Researcher: The target is a CBS domain-containing protein: MKSRTSRRVKDVMSSTYAIVDGLMTVEEAIGIARAKEVKALIVNRRHSDDEFGVVLMNDIAKKVLAQNRSPARTNVYEIMSKPALCVSPEMNVKYCARLFERFGISRAPVVFEGEVMGMVSYNNIVIKGMVLDSTQ

The starting minibinder is: MTPKEDLLRDQLNLLRENHVPVREFRELFEKYAEVTDDAGLDAHFDEFVTMLMEAHRRAKERIKRNGWGN

Here is the predicted structure of the unmutated complex.
């Protein structure tokens, strides 16, 4: 059977992710990011009509460390990006990459029907998503 | 464009005009991508992304005004 379709987000995404609460301290959130070895944290919705948020590790560096703020006295919601730009697991990776470029981001939560399925990044798309000739 | 593609694009414009949650706008865009071939999606991609970026910006401002703890 011949396929013309490019890969989808679900084919390249990482199923390793971490969800944190917006009222968690940045110190606690860093601990979770270290333990799970993730580069971004998904901030949970407060209710079904709310949006997810996202915290990148470089946002912590820029908004906490660079601003001489205490991680123990700063909450995740103070520094998160919300609403997070979330993508569908069914999205073609070409268009996912274009969305990233237009929004100026490098990774996004993958969400289907309100449930987090994973995280997708430029690195995922390049390493796992591009079809290359097998030449040496 | 197919009539279904036209309908979905019109619905995206209506959602943008009515300031609906970004999640609903995004989900409609994803449904459009499922039914549109690559050529059709390429032809209209910048328009859809521009609308999504505007909806996202407005939602971000609403969240900032309302605060997390309210």
């Amino acid at each position: 059977m011949k396929s013309r379709t490019s890969r989808r987000v679900k084919d390249v995404m990482s199923s390793t992710y971490a969800i944190v609460d917006g009222l968690m301290t940045v110190e606690e959130a860093i601990g979770i990011a270290r333990a799970k070895e993730v580069k971004a944290l998904i901030v949970n919705r407060r209710h079904s009509d709310d949006e997810f948020g996202v915290v990148l590790m470089n946002d912590i560096a820029k908004k906490v460390l660079a601003q001489n703020r205490s991680p123990a006295r700063t909450n995740v919601y103070e520094i998160m990006s919300k609403p997070a730009l979330c993508v569908s697991p069914e999205m073609n990776v070409k268009y996912c990459a274009r969305l990233f470029e237009r929004f100026g981001i490098s990774r996004a939560p993958v969400v289907f029907e309100g449930e987090v399925m994973g995280m997708v990044s430029y690195n995922n798309i390049v390493i796992k998503g591009m079809v290359l000739d097998s030449t040496q | 464009m197919t009539p279904k593609e036209d309908l979905l694009r019109d619905q995206l414009n209506l959602l943008r005009e009515n300031h609906v949650p970004v999640r609903e706008f995004r989900e409609l865009f994803e449904k459009y991508a499922e039914v549109t071939d690559d050529a059709g999606l390429d032809a209209h991609f910048d328009e859809f992304v521009t609308m999504l970026m505007e909806a996202h910006r407005r939602a971000k401002e609403r969240i900032k005004r309302n605060g997390w703890g309210n």

Modeller: All structures and binding changes here come from a model's predictions for each variant, rather than from measurement.

Researcher: Binder Phe29, in helix 2, has no steady target contact. Does F29L weaken the interaction?

Modeller: No, the predicted interaction tightens greatly, making this variant the incumbent, the best so far. Leu29 makes no steady contact either, but the binder shifts. Its Leu7 now meets target Tyr95, and its Arg9 hydrogen-bonds to target Glu90's backbone, while its Glu30, Asp38 and Leu41 lose contacts. The smaller side chain may let the helices repack, bringing helix 1 into play.

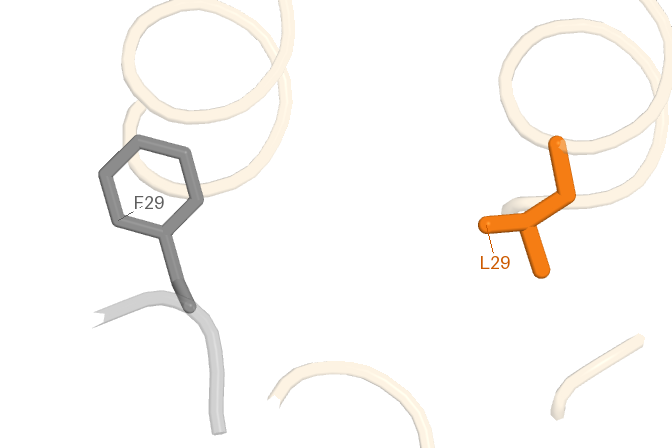
F29L, with the old binder overlaid on the new pose, the old side chain gray and the new orange; target residues, blue in close-ups, are too distant to appear. These views use one predicted model apiece and draw its polar contacts as dashes; the description keeps to bonds found in a majority of the models.

Researcher: Binder loop residue His19 hydrogen-bonds to target Glu51, and Phe45 in binder helix 3 rests on target Tyr95 and Arg98. Is the H19P, F45Y variant going to bind worse?

Modeller: Yes, far worse in the prediction. Pro19 loses the contact, and although Tyr45 adds a hydrogen bond to target Tyr95's backbone, the binder shifts and sheds helix 1 contacts. Either edit could be responsible.

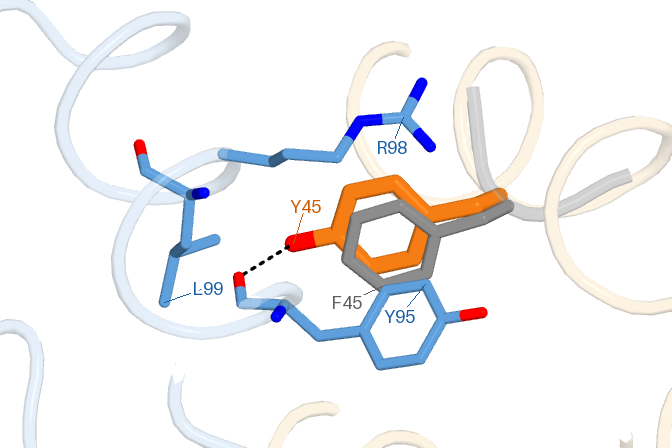
F45Y beside target Tyr95, Arg98 and Leu99.

Researcher: In binder helix 3, Val49 and Met53 touch target Arg102 and Phe103, the valine also reaching target Leu99. Which binds more strongly, V49Y with M53E or the incumbent?

Modeller: The incumbent, by a wide predicted margin. Tyr49 hydrogen-bonds to target Tyr95's backbone and Glu53 forms a salt bridge with target Arg102, but this largely greasy patch may tolerate bulk or charge poorly.

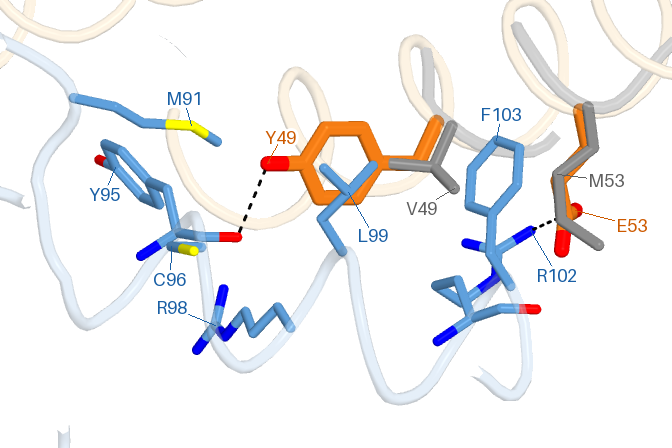
V49Y and M53E among target Tyr95, Leu99, Arg102 and Phe103.

Researcher: Binder Arg9 bonds to target Glu90's backbone, and binder His19 to target Glu51. Are R9F and H19M likely to reinforce the interaction?

Modeller: No, they are predicted to undermine it severely. Phe9 has no lasting contact, and Met19 only grazes target Leu85 and Cys86. Neither nonpolar side chain can replace the hydrogen bonds, which may explain the loss.

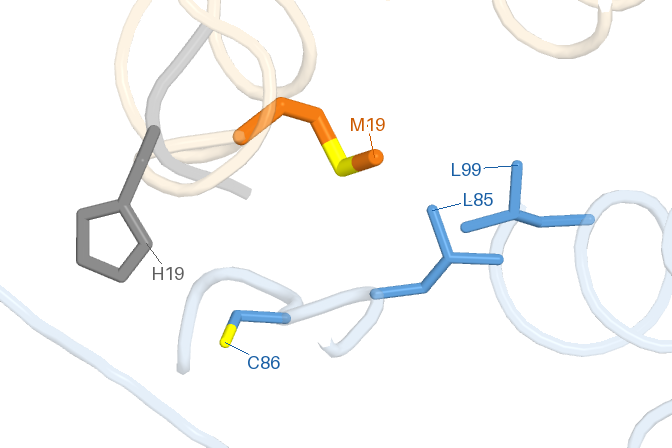
H19M near target Leu85, Cys86 and Leu99, old binder overlaid.

Researcher: Binder Leu7 and Phe45 both touch target Tyr95, the latter also target Arg98. Following L7I and F45H, how does binding compare?

Modeller: It is modelled as worse than the incumbent's. Both still touch the tyrosine, but target Arg98 loses its packing with binder position 45 and its salt bridge with binder Asp42. The more polar histidine may support that arginine poorly, though L7I could contribute.

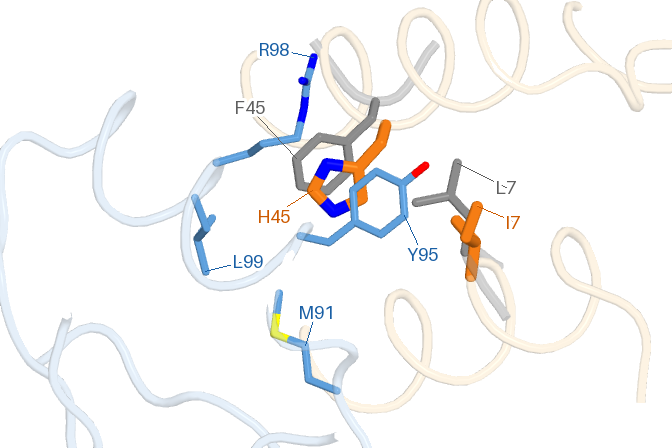
F45H and L7I with target Met91, Tyr95, Arg98 and Leu99.

Researcher: Arg26, in binder helix 2, has no stable target partner. What's the likely effect of R26A?

Modeller: A large predicted loss in binding. Ala26 brushes target Cys86 and Met91, and the binder moves, losing its Leu7 and Arg9 contacts. The arginine may favor the incumbent's pose indirectly.

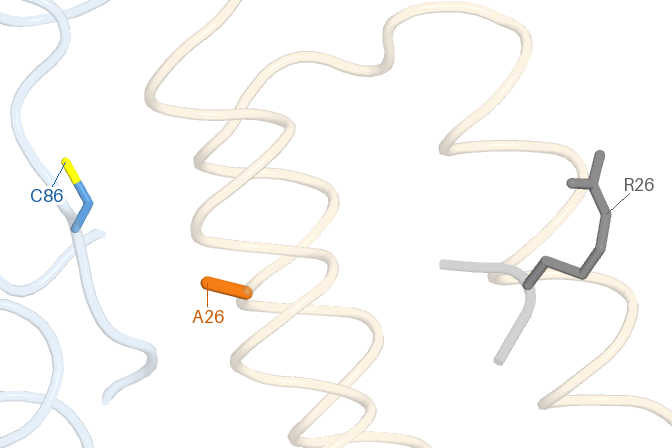
R26A near target Cys86, old binder overlaid.

Researcher: Returning to binder Arg9 and His19, partners of target Glu90 and Glu51, do R9F and H19F weaken the interaction?

Modeller: Yes, sharply, according to the model. Neither phenylalanine engages the target, and binder Glu17 and Asn18 lose packing against target Phe112 and Cys86. Rings seem a poor substitute for at least one of these polar residues.

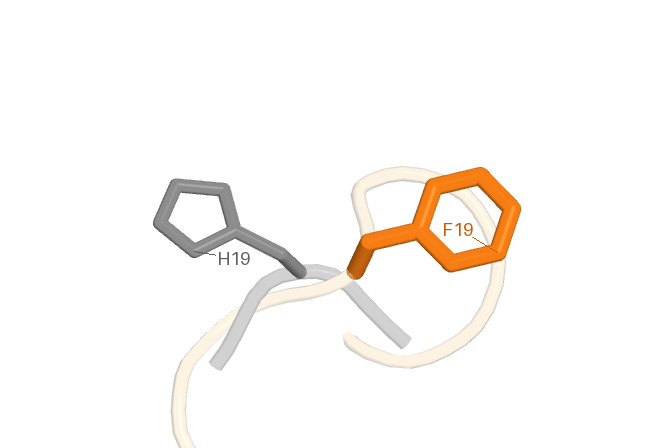
H19F, old binder overlaid, with no target residue near enough to draw.

Researcher: Asp42, in binder helix 3, forms salt bridges with target Lys94 and Arg98; the binder's terminal Asn70 has no steady partner. Will D42S with N70Q bind worse?

Modeller: Yes, much worse binding is expected. Ser42 touches target Tyr95 instead, Gln70 stays free, and the pose shifts. Losing the negative charge is a plausible cause.

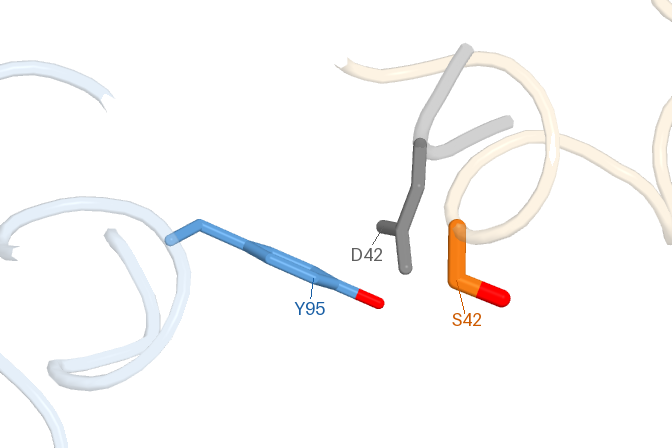
D42S beside target Tyr95, old binder overlaid.

Researcher: Rank D42S alone, replacing that same salt-bridging aspartate, against the incumbent.

Modeller: The incumbent is predicted to bind far more strongly, so this edit suffices for a large loss. Ser42 hydrogen-bonds to target Arg98, but a neutral hydroxyl apparently cannot replace an acid between two positive charges.

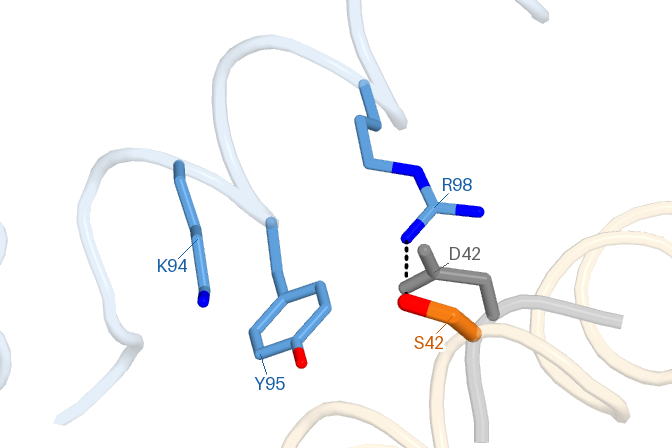
D42S with target Lys94, Tyr95 and Arg98.

Researcher: Binder Phe45 lies against target Tyr95 and Arg98. Is F45L likely to reinforce the interaction?

Modeller: No, the modelled interaction is badly undermined. The binder adopts a different pose, with Leu45 against target Arg98 and Arg102. Hydrophobicity alone seems insufficient; the flat ring probably helps seat the helix.

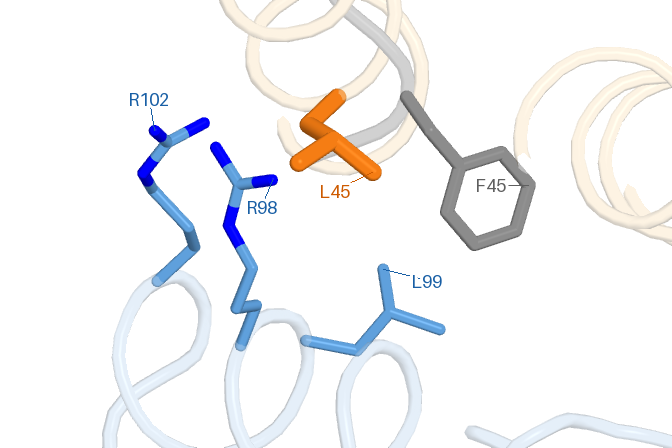
F45L with target Arg98, Leu99 and Arg102, old binder overlaid.

Researcher: Next along the binder, Asp46 pairs with target Arg98 and Arg102. How does binding compare after D46Y?

Modeller: It is predicted to be far worse, and the pose is too uncertain to describe new contacts. Removing an acid from between two arginines is probably costly.

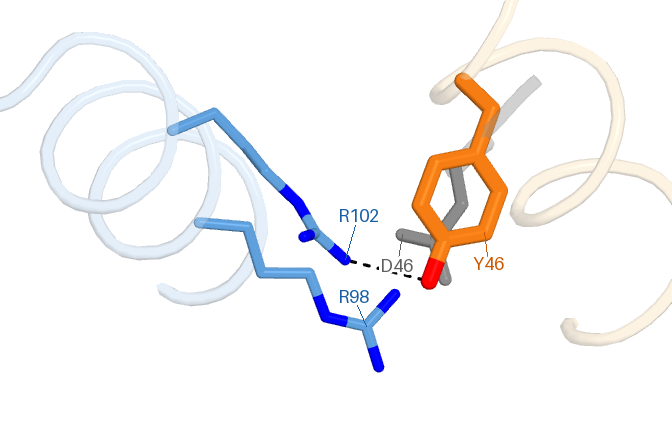
D46Y with target Arg98 and Arg102.

Researcher: Binder Leu7 touches target Tyr95, while binder Asn70 is unengaged. What should L7V with N70Q do?

Modeller: The model suggests a large loss in binding. Neither new residue holds the target, and the binder shifts, losing further helix 1 contacts. Valine may be too short to reach the tyrosine, though its effect isn't isolated.

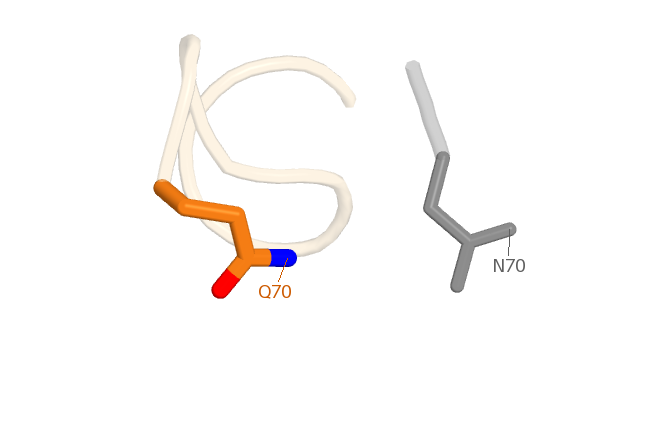
N70Q, old binder overlaid, with no target residue in drawing range.

Researcher: Leu14, in binder helix 1, nestles against target Met91 and Leu99. Does L14S weaken the interaction?

Modeller: Yes, the predicted weakening is large. Ser14 makes no steady contact, and binder Leu7 and Arg9 lose theirs as the pose shifts. A small polar residue probably leaves this hydrophobic patch uncovered.

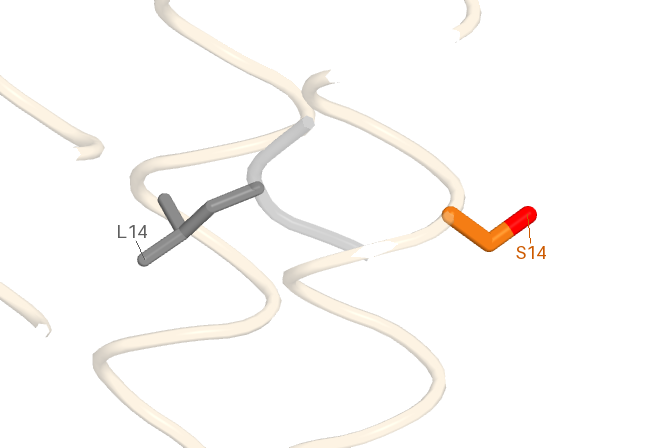
L14S, old binder overlaid, with no target residue close enough to show.

Researcher: His56, in binder helix 3, touches target Phe103 and bonds to target Pro83's backbone. Binder loop residue Trp68 contacts target Gly22, Leu23, Arg46, Tyr77 and Met80. Will H56W with W68Y bind worse?

Modeller: Yes, far worse by prediction. Yet both keep their partners, Trp56 adds packing with target Pro83 and Leu85, and Tyr68 bonds to target Gly22's backbone. Binder Arg9 loses its hydrogen bond, but the contacts don't explain so large a drop.

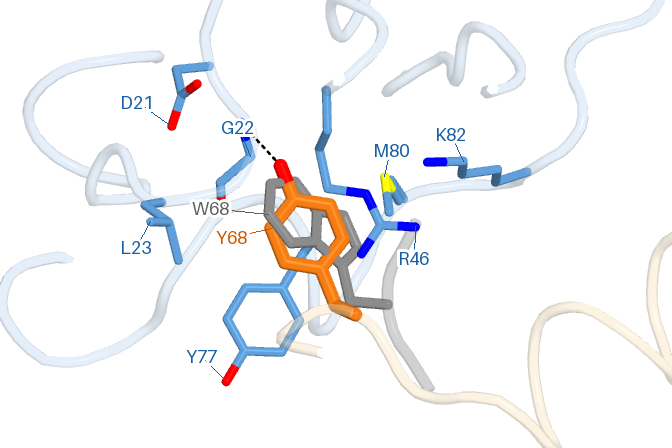
W68Y among target Gly22, Leu23, Arg46, Tyr77 and Met80.

Researcher: Asp6, in binder helix 1, skims target Ser6 and Asn92; binder loop residue Glu34 has no steady contact. Which is stronger, D6E with E34D or the incumbent?

Modeller: The variant appears stronger in the prediction and becomes the incumbent. Glu6 skims the same residues, Asp34 stays free, and binder Trp68 loses a backbone hydrogen bond to target Arg46. None of this accounts for the gain.

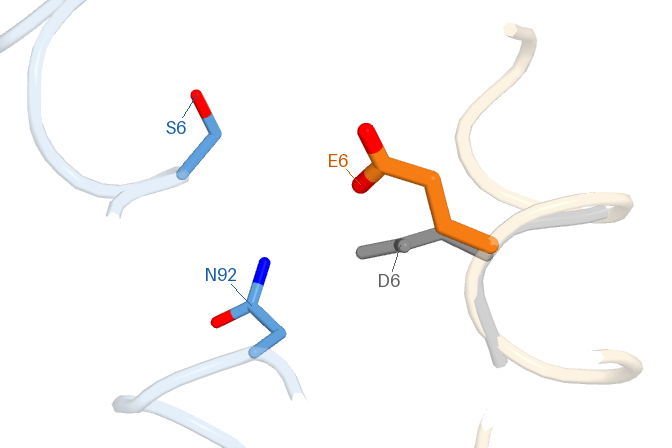
D6E near target Ser6 and Asn92.

Researcher: Pro3, early in binder helix 1, doesn't engage the target. Is P3L likely to reinforce the interaction?

Modeller: No, predicted binding stays about as it is, so the edit isn't kept. Leu3 is also unengaged, which probably explains it, although a few contacts change elsewhere.

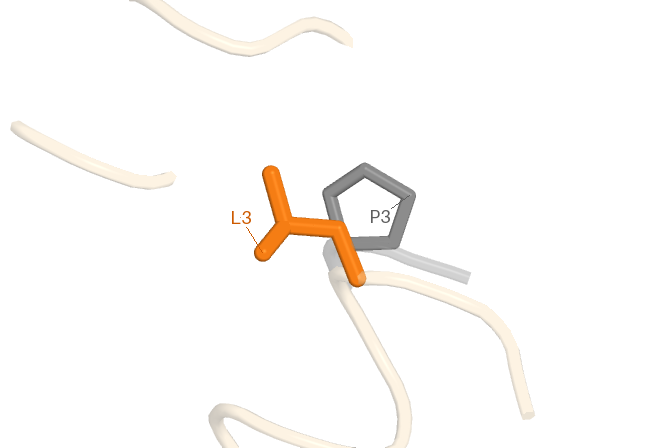
P3L, with no target residue near enough to draw.

Researcher: Binder Arg9 bonds to target Glu90's backbone but sits near the like-charged target Arg8. Following R9A, how does binding compare?

Modeller: It is computed to be comparable, and the incumbent stays. Ala9 has no contact, while binder Glu6 gains a salt bridge with target Arg8. Better electrostatics may offset the lost contacts. The earlier R9F losses could therefore stem from replacing binder His19, or from phenylalanine's bulk.

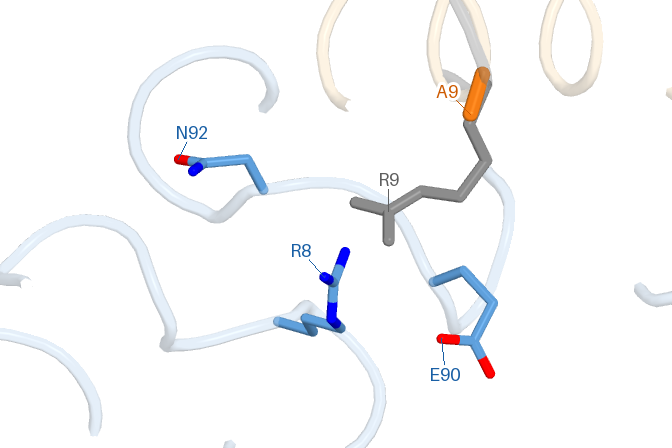
R9A with target Arg8, Glu90 and Asn92.

Researcher: Beside that same Arg9, binder Asp10 touches target Met91 and bonds to target Asn92's backbone. What's the likely effect of R9M with D10E?

Modeller: No real change is predicted, so neither is kept. Met9 is unengaged, while Glu10 retains the aspartate's contacts and, like binder Glu6, pairs with target Arg8. Losses elsewhere, including binder Asp46's bridge to target Arg102, may cancel that out.

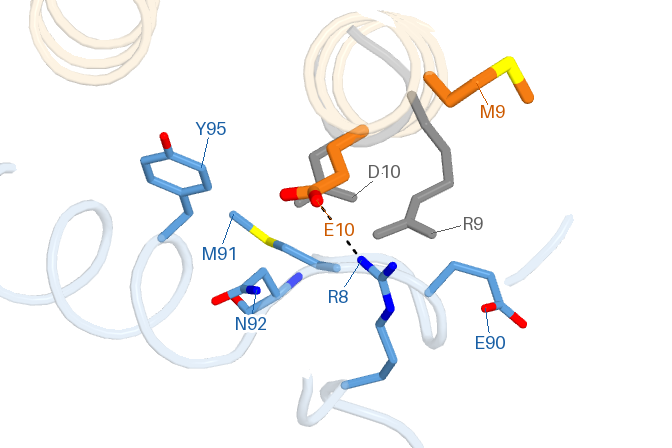
D10E and R9M with target Arg8, Glu90, Met91 and Asn92.

Researcher: Asn18, in binder helix 1, hydrogen-bonds to target Cys86's backbone, and binder Asp42 bridges target Lys94 and Arg98. Do N18D and D42G weaken the interaction?

Modeller: Yes, greatly, in the model. Both positions lose contact and the pose shifts. This fits the cost of removing the acid in D42S, though N18D may contribute.

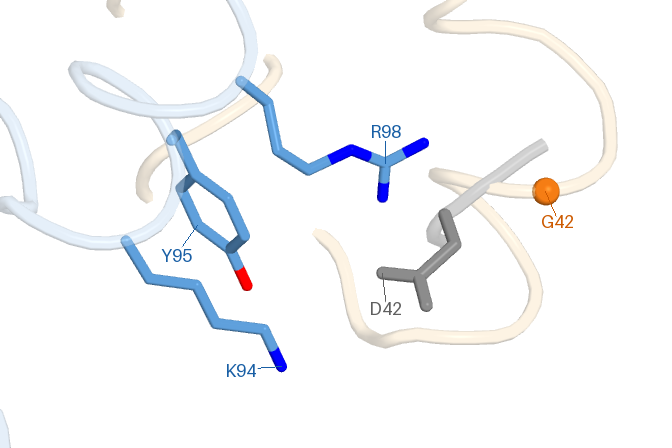
D42G with target Lys94, Tyr95 and Arg98.

Researcher: Which design is best overall?

Modeller: The one carrying F29L, D6E and E34D, predicted to bind far better than the start: MTPKEELLRDQLNLLRENHVPVREFRELLEKYADVTDDAGLDAHFDEFVTMLMEAHRRAKERIKRNGWGN

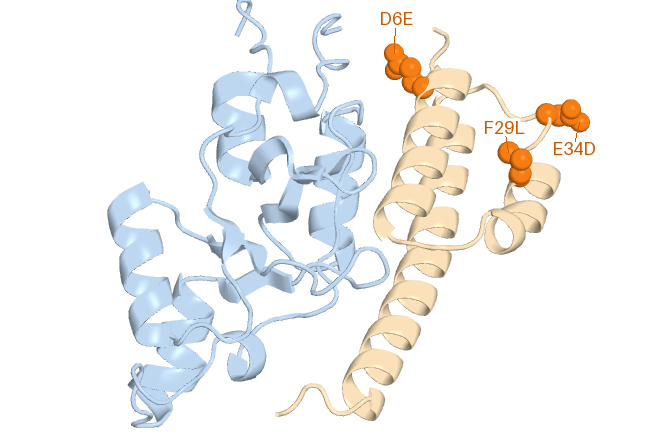
The final complex, target pale blue and binder pale orange, with side chains that differ from the start as orange spheres.

Researcher: What does this target want from a binder?

Modeller: The predictions favor binder helices 1 and 3 engaging together. Helix 3 needs acids at 42 and 46, facing target Lys94, Arg98 and Arg102, and phenylalanine at 45 against target Tyr95. Nonpolar binder Val49 and Met53 cover the patch around target Phe103. In helix 1, leucines at 7 and 14 suit target Tyr95, Met91 and Leu99. Binder Asn18, His19, His56 and Trp68 look worth keeping, though that evidence comes from paired edits, as it does for positions 7, 49 and 53.

The predictions argue against removing those acids, shortening those leucines, or adding bulk merely to gain contacts. Binder positions 3, 9 and 10 tolerate some change. Residues without steady target contact can still matter: leucine at binder position 29 and arginine at 26 are favored, probably because they influence how the binder sits.